Interviewer: Two chains are in front of us, and I number each one sequentially from its first residue, not by an antibody scheme.
The target, a DsrE family protein from Listeria: MNILLHINDAERFPMLRSNIKNLTKAEFDGTITVVANGGAVKKYYEEDERKFLEAFAERVEFIACCNSLAANHLYAEDLPPMIEIVPNGILEVVERQAEGYGYIKV
The starting nanobody, our first working design: QVQLQESGGGLVQPGGSLRLSCAASGSDVSSSDVGWYRQAPGKQREPVAISLRRGYTIYAEPVKGRFTISRDNAQNKVYLQMNSLKPEDTAVYYCWLRGKYVTGNSWGQGTQVTVSS

The two are predicted to dock like this:
Amino acid sequence: MNILLHINDAERFPMLRSNIKNLTKAEFDGTITVVANGGAVKKYYEEDERKFLEAFAERVEFIACCNSLAANHLYAEDLPPMIEIVPNGILEVVERQAEGYGYIKV
Amino acid sequence: QVQLQESGGGLVQPGGSLRLSCAASGSDVSSSDVGWYRQAPGKQREPVAISLRRGYTIYAEPVKGRFTISRDNAQNKVYLQMNSLKPEDTAVYYCWLRGKYVTGNSWGQGTQVTVSS
Repeated sequence: MNILLHINDAERFPMLRSNIKNLTKAEFDGTITVVANGGAVKKYYEEDERKFLEAFAERVEFIACCNSLAANHLYAEDLPPMIEIVPNGILEVVERQAEGYGYIKV
Repeated sequence: QVQLQESGGGLVQPGGSLRLSCAASGSDVSSSDVGWYRQAPGKQREPVAISLRRGYTIYAEPVKGRFTISRDNAQNKVYLQMNSLKPEDTAVYYCWLRGKYVTGNSWGQGTQVTVSS
């Protein structure tokens, strides 16, 4: 089973962290993929979030929308290396759903 | 330690072509985001072409249709084919690599490209 967590709002990042932690505590053995759009991509650059991102880097696929990075004046060269970049986060979400991912709006 | 060495820069007339090469060691190009950035005098370094490890390519608007980024995974190299060069393309071009298994970004020392009549 493949889960796609879609987050647009930076303010929802605490809920994203909780969702990921709860899935791992439930011993969910499928894939966990996060797609961040809009302002949520800013959280990937925050020092307070770095420990969480590093702790889950092997378990969770963290994705940033390049268009959202550009809109927020954020640069790929400053993005933590475990974060994947895709050109368009909305298209990534659609493509993952077509591959059978379960979609969860955070 | 990741090391990147650029080559292929030089002086060329407007409308000409150049092919930049970047030899990587210490990390696999095949598992990395790679790209080319440039810095013109008095300006900040800016992205030109990025090849993401998932197979996507992203070009800056001024170079779309003129520049092509490519990889040679067997030789661990990245290339930038630059066609229809313009004076505004004059800059130092830097190879860039962001490896999933490597901390931080890696940069080459740069190669000068000058487009002048």
Where do they meet?

Designer: On the target, the site combines a loop, L79 to I83, with the strand E84 to V86, then P87 and nearby helix residues including C66, A76, E77, E92 and R96. The binder reaches it mostly through CDR2 and CDR3. Its L52, Y56 and I58 cover the target's I85, V86, P87 and C66. R53 pairs with the target's E84, and R54 with E92. In CDR3, W96 lies on A76 and E77, R98 hydrogen-bonds to the loop's backbone, and N105 bonds to E77's backbone. Framework Y37 also bonds to E77. All of this, structures and rankings alike, comes from a prediction model's view of the interface; nothing has been measured in a lab.

Interviewer: The first candidate makes two CDR2 edits, L52→V and R53→K. How does it fare?

Designer: It ranks worse, so the working design stays. L52 rests on the target's I85, while R53 pairs with E84 and bonds to P81's backbone. The model offers no reliable placement for either replacement. V is smaller than L, which may cost contact with I85, but K keeps the positive charge, and the two effects can't be separated.

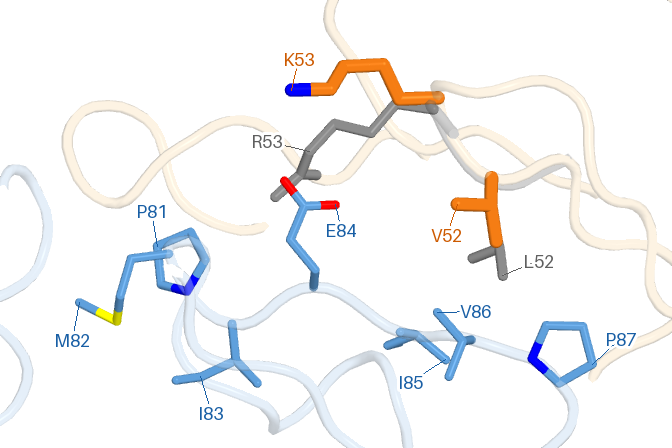
L52→V and R53→K laid onto the earlier pose, near target residues P81, E84 and I85, with old side chains gray, new ones orange and the target blue. Only one of the repeated predictions is pictured each time, with dashes for its possible hydrogen bonds; the text counts only contacts that most of the models share.

Interviewer: Next, three CDR2 edits: L52→V, Y56→V and I58→L.

Designer: Predicted affinity decreases, and none of the three is kept. The originals cover a greasy patch: L52 on the target's I85, Y56 on V86 and P87, I58 on C66. The new positions can't be read with confidence. A likely factor is lost surface, since V is smaller than both L and Y, though the blame can't be divided.

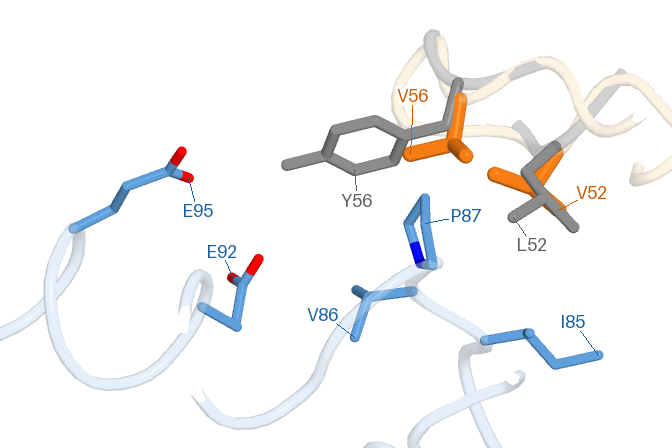
L52→V and Y56→V laid onto the earlier pose, near target residues I85, V86 and P87.

Interviewer: What about larger rings in CDR2: L52→Y, R53→Y and Y56→W?

Designer: This candidate is computed to be unfavorable, and the working design is unchanged. R53's salt bridge to the target's E84 is something an uncharged Y can't replace, which may contribute. Y52 and W56 have no trustworthy contacts here, so neither can be judged separately.

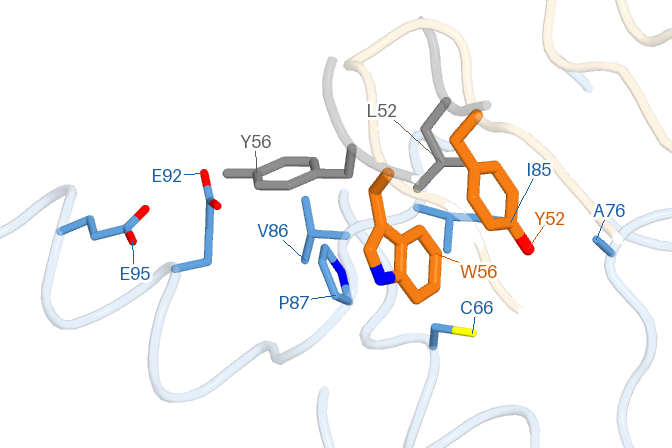
L52→Y and Y56→W near target residues C66, I85, V86 and P87.

Interviewer: Now one CDR2 edit, Y56→R, with two in CDR3, R98→V and V102→I.

Designer: It ranks worse and is set aside. Y56 covers the target's V86 and P87; R98 bonds to the backbone of P80, P81 and I83; V102 only grazes P81. The modelled replacements are too uncertain to describe. V's side chain can't hydrogen-bond, so losing R98 plausibly hurts, but Y56→R may hurt too.

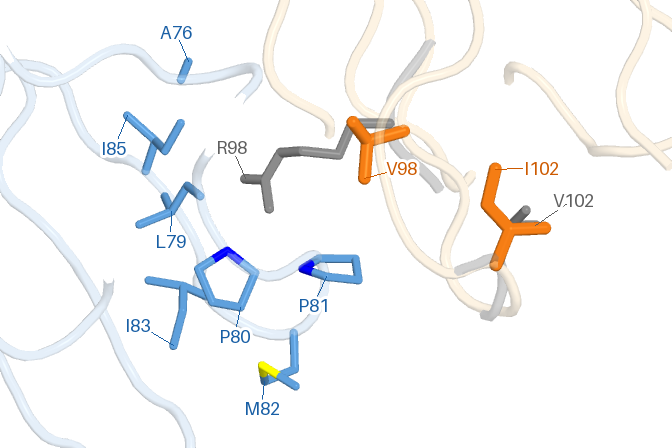
R98→V and V102→I laid onto the earlier pose, near target residues P80, P81 and I83.

Interviewer: The next pair is L52→I in CDR2 and R98→L in CDR3.

Designer: Predicted affinity decreases again, and the working design holds. L at 98 has the same limitation as V: it is greasy and can't bond to the target's loop backbone. I52 is about as large and greasy as L52, which makes R98→L the likelier problem, though that is only an inference.

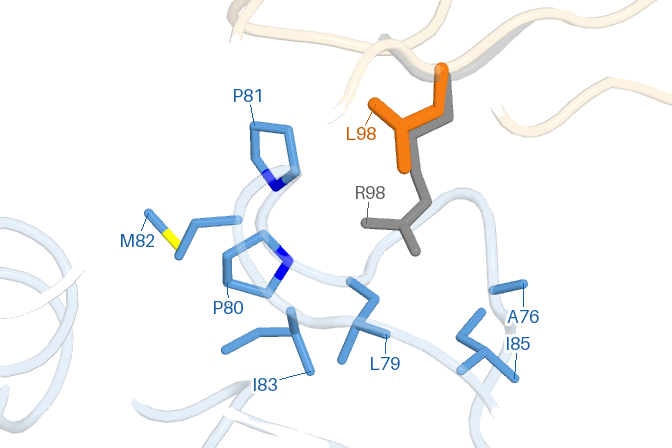
R98→L laid onto the earlier pose, near target residues P80, P81 and I83.

Interviewer: And R54→Y in CDR2 with G99→S in CDR3?

Designer: Worse in the ranking, so both edits are dropped. R54 forms a salt bridge with the target's E92 and lies against E84, despite sitting near the like-charged R96. Y has no positive charge to offer those acids, a plausible reason for the loss. G99 merely skims P81, but its edit isn't tested apart here.

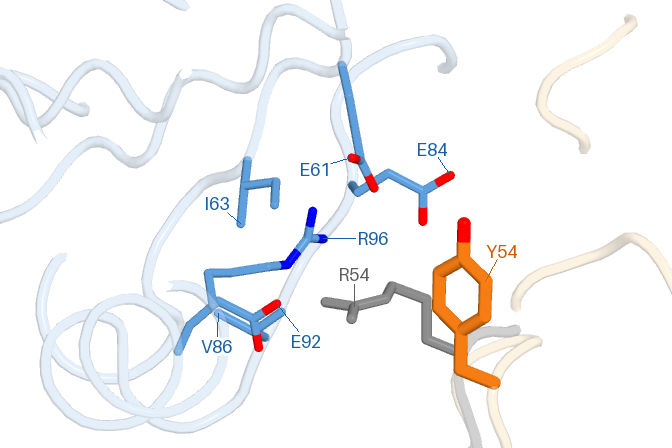
R54→Y laid onto the earlier pose, near target residues E84, E92 and R96.

Interviewer: Position 54 comes up again with R54→Q, alongside W96→N and T103→L in CDR3.

Designer: The combination is computed to be unfavorable, and the working design carries on as before. Q is polar but uncharged, so it can't keep the salt bridge to the target's E92. N is also far smaller than W96, which covers A76 and E77. Either could explain the drop; T103 has only slight contact with P81.

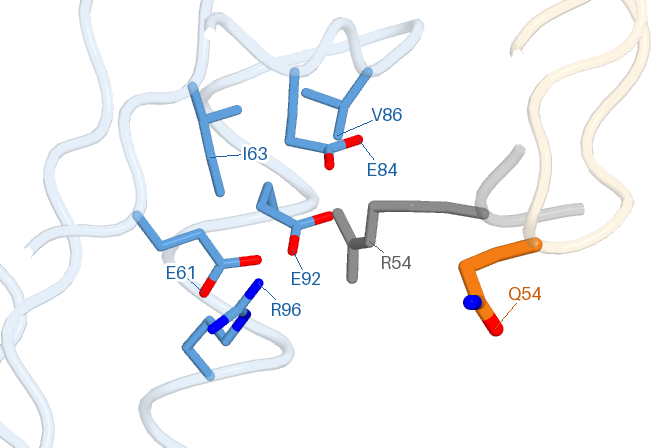
R54→Q laid onto the earlier pose, near target residues E84, E92 and R96.

Interviewer: A single CDR3 edit now: T103→P.

Designer: It makes essentially no difference to the ranking, so the working design is kept. T103 sits at the edge, just touching the target's P81, and P103 has no clear contact of its own. With so little at stake there, a flat result is unsurprising.

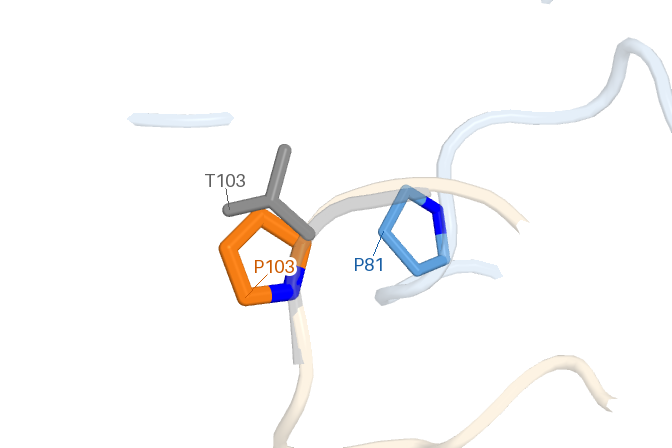
T103→P near target residue P81.

Interviewer: Another single edit, L52→D in CDR2?

Designer: Predicted affinity decreases, and L52 stays. This one isolates the position: L52 lies on the target's I85, and D puts a negative charge where a greasy side chain was. That mismatch is the probable cause, although D52's own placement is unclear.

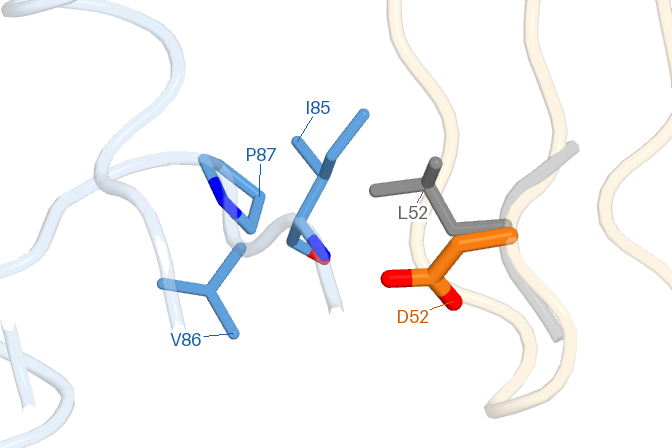
L52→D laid onto the earlier pose, near target residues I85, V86 and P87.

Interviewer: G99→F, alone in CDR3?

Designer: The ranking barely moves, and G99 is retained. Both G99 and F99 make only marginal contact with the target's P81. The added ring seems to find no useful surface, but on its own it does no evident harm.

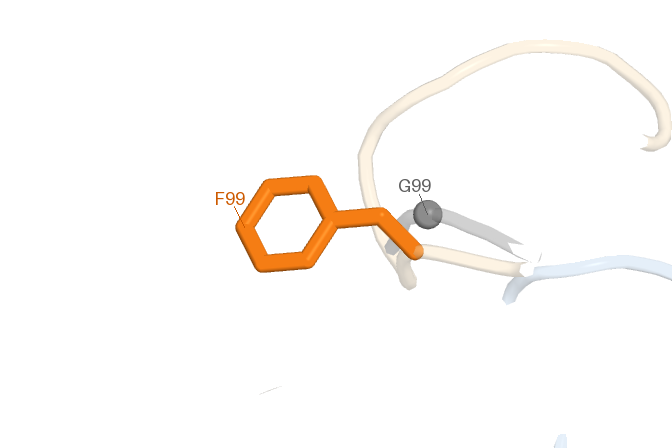
G99→F, with no target residue close enough to be drawn.

Interviewer: Three edits at once: L52→A in CDR2, with R98→K and N105→R in CDR3.

Designer: This ranks worse, leaving the working design alone. A is much smaller than L52, so it probably covers less of the target's I85. K98 keeps a positive charge, while R105 replaces an N that bonds to E77's backbone. No confident contacts emerge for the new residues, and the three effects stay tangled.

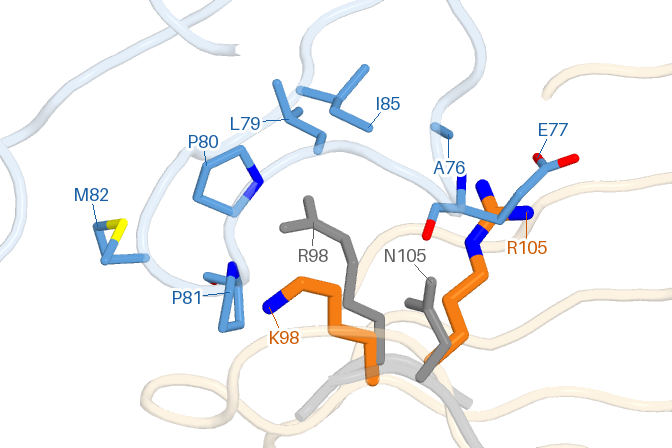
R98→K and N105→R laid onto the earlier pose, near target residues E77, P80 and P81.

Interviewer: Next, L52→Y and Y56→F in CDR2, together with T103→P in CDR3.

Designer: It ranks far better, and all three edits enter the working design. Y52 now covers the target's A76 as well as I85, and F56 reaches C66 and I85 while keeping V86 and P87. More aromatic surface on a greasy patch is a reasonable explanation. T103→P was neutral alone, so the CDR2 pair is the likelier source, but the two aren't separated. Y52 also appeared in a losing trio, so its partners matter.

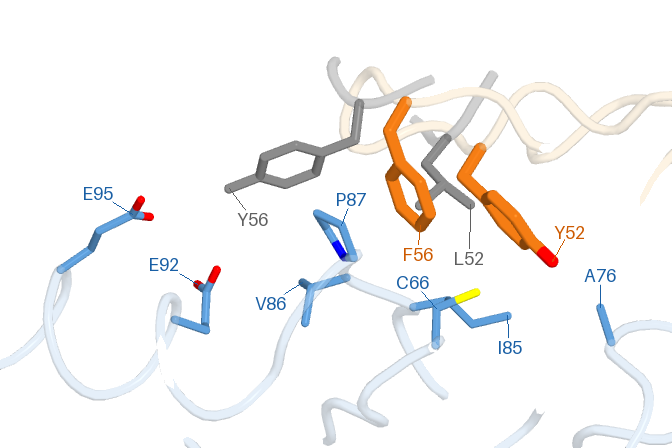
L52→Y and Y56→F near target residues C66, A76, I85, V86 and P87.

Interviewer: Working from that design, what do R98→W and G99→Y do in CDR3?

Designer: Predicted affinity decreases sharply, and neither edit is kept. R98 has been bonding to the target's loop backbone, and W brings bulk without R's positive charge. That may be the larger fault, since a ring at 99 was tolerated as F, but Y99 isn't tested by itself. The new contacts remain unresolved.

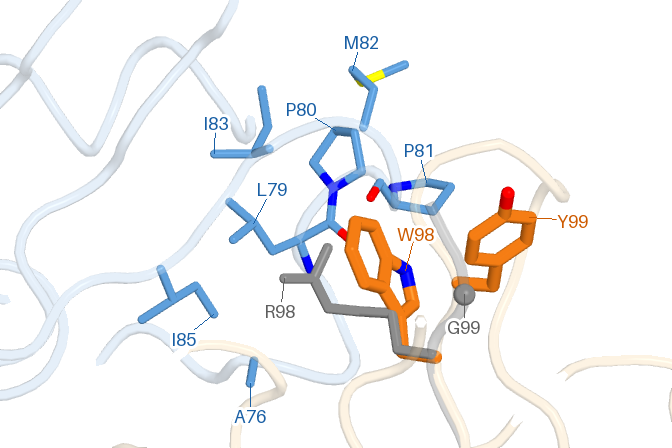
R98→W and G99→Y laid onto the earlier pose, near target residues L79, P80, P81 and I83.

Interviewer: Y52→W swaps one CDR2 ring for another. What happens?

Designer: It ranks far worse, so Y52 stays. The contacts don't explain why: W52 still covers the target's A76 and I85. Elsewhere, R98 trades its bond to P80's backbone for ones to A76 and L79, the binder's K100 gains a salt bridge with E84, and W96 loses A76. The lesson is simply that Y is preferred to W here.

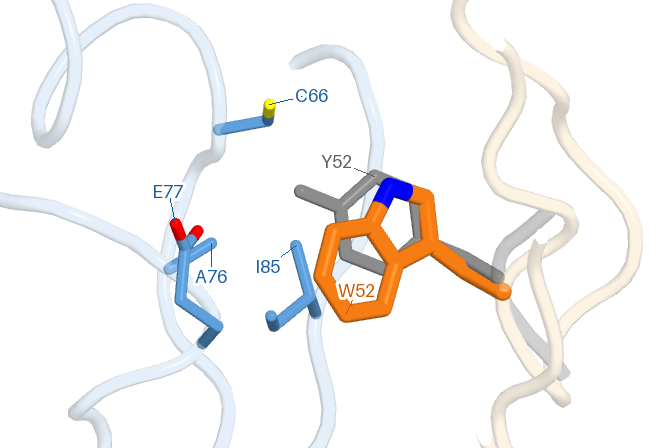
Y52→W near target residues C66, A76, E77 and I85.

Interviewer: Two acids next: I58→E in CDR2 and V102→E in CDR3.

Designer: The pair is computed to be favorable, and both edits join the working design. E58 lies on the target's C66, which I58 only brushed in this design, while E102 still just touches P81. R53 gains a bond to I83's backbone, and Y52 loses A76. These mixed changes don't clearly account for the gain, nor show which acid matters.

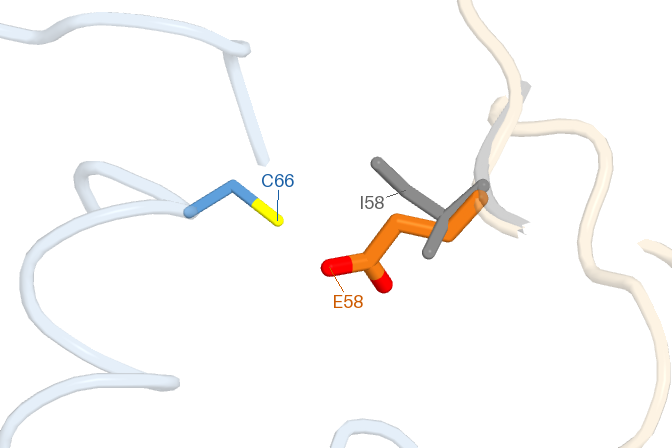
I58→E near target residue C66.

Interviewer: And G104→E, one more acid in CDR3?

Designer: It ranks better, this time as a single edit, and E104 is carried forward. Yet E104 touches the target's P81 only lightly, as G104 did. R98 gains contact with I85, while E58 loses C66. The edit itself earns the credit, but the contacts don't reveal how.

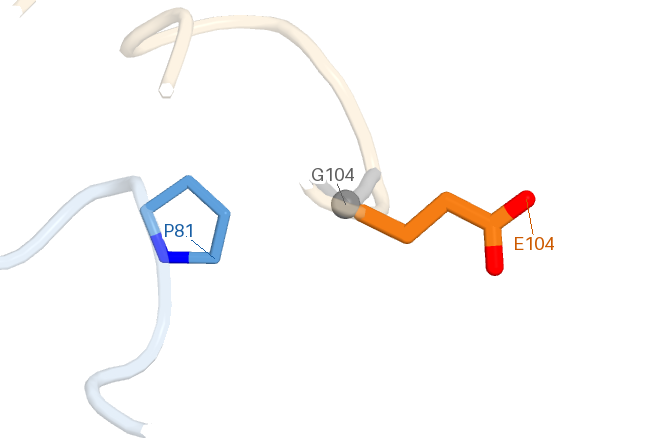
G104→E near target residue P81.

Interviewer: Which design is the overall best, then?

Designer: That last one, which ranks far better than the start. It carries Y52, F56, E58, E102, P103 and E104.
The final nanobody: QVQLQESGGGLVQPGGSLRLSCAASGSDVSSSDVGWYRQAPGKQREPVAISYRRGFTEYAEPVKGRFTISRDNAQNKVYLQMNSLKPEDTAVYYCWLRGKYEPENSWGQGTQVTVSS

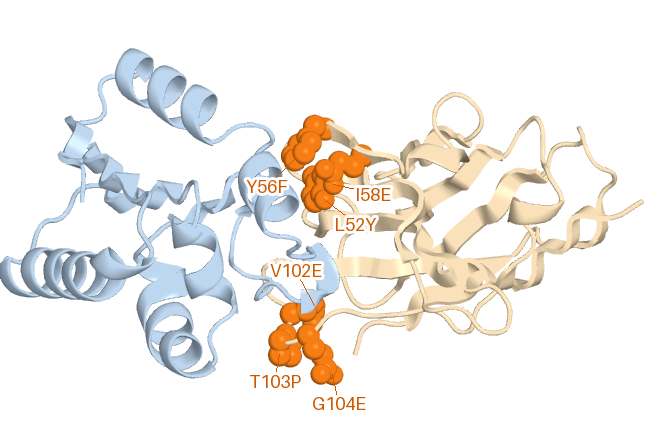
The whole final complex, with the target pale blue, the binder pale orange and the side chains that differ from the start shown as orange spheres.

Interviewer: What does this target want from a binder?

Designer: The predictions favor aromatic side chains over the greasy patch: Y at 52, on the target's C66 and I85, and F at 56, on C66, I85, V86 and P87. At 52, D and W each rank worse alone; V, I and A appear only in losing combinations.

Beside that patch, the acids E84 and E92 suit positive charge, so R53 and R54 are worth keeping. Their replacements all lose, though always in company. R98 looks valuable for bonding to the backbone of A76, L79, P80 and I83. V, L, K and W there all sit in losing sets, and K's presence suggests that charge alone may not be enough.

W96 on A76 and E77, and N105 on E77's backbone, are also sensible to preserve, though their edits were never isolated. Y37, bonded to E77, is untested.

At the rim, F99 and P103 are neutral alone. E104 helps alone, and E58 and E102 help as a pair, for reasons the contacts leave open. The main things to avoid are a charge at 52, a W in place of Y52, and giving up the arginines without testing each one singly.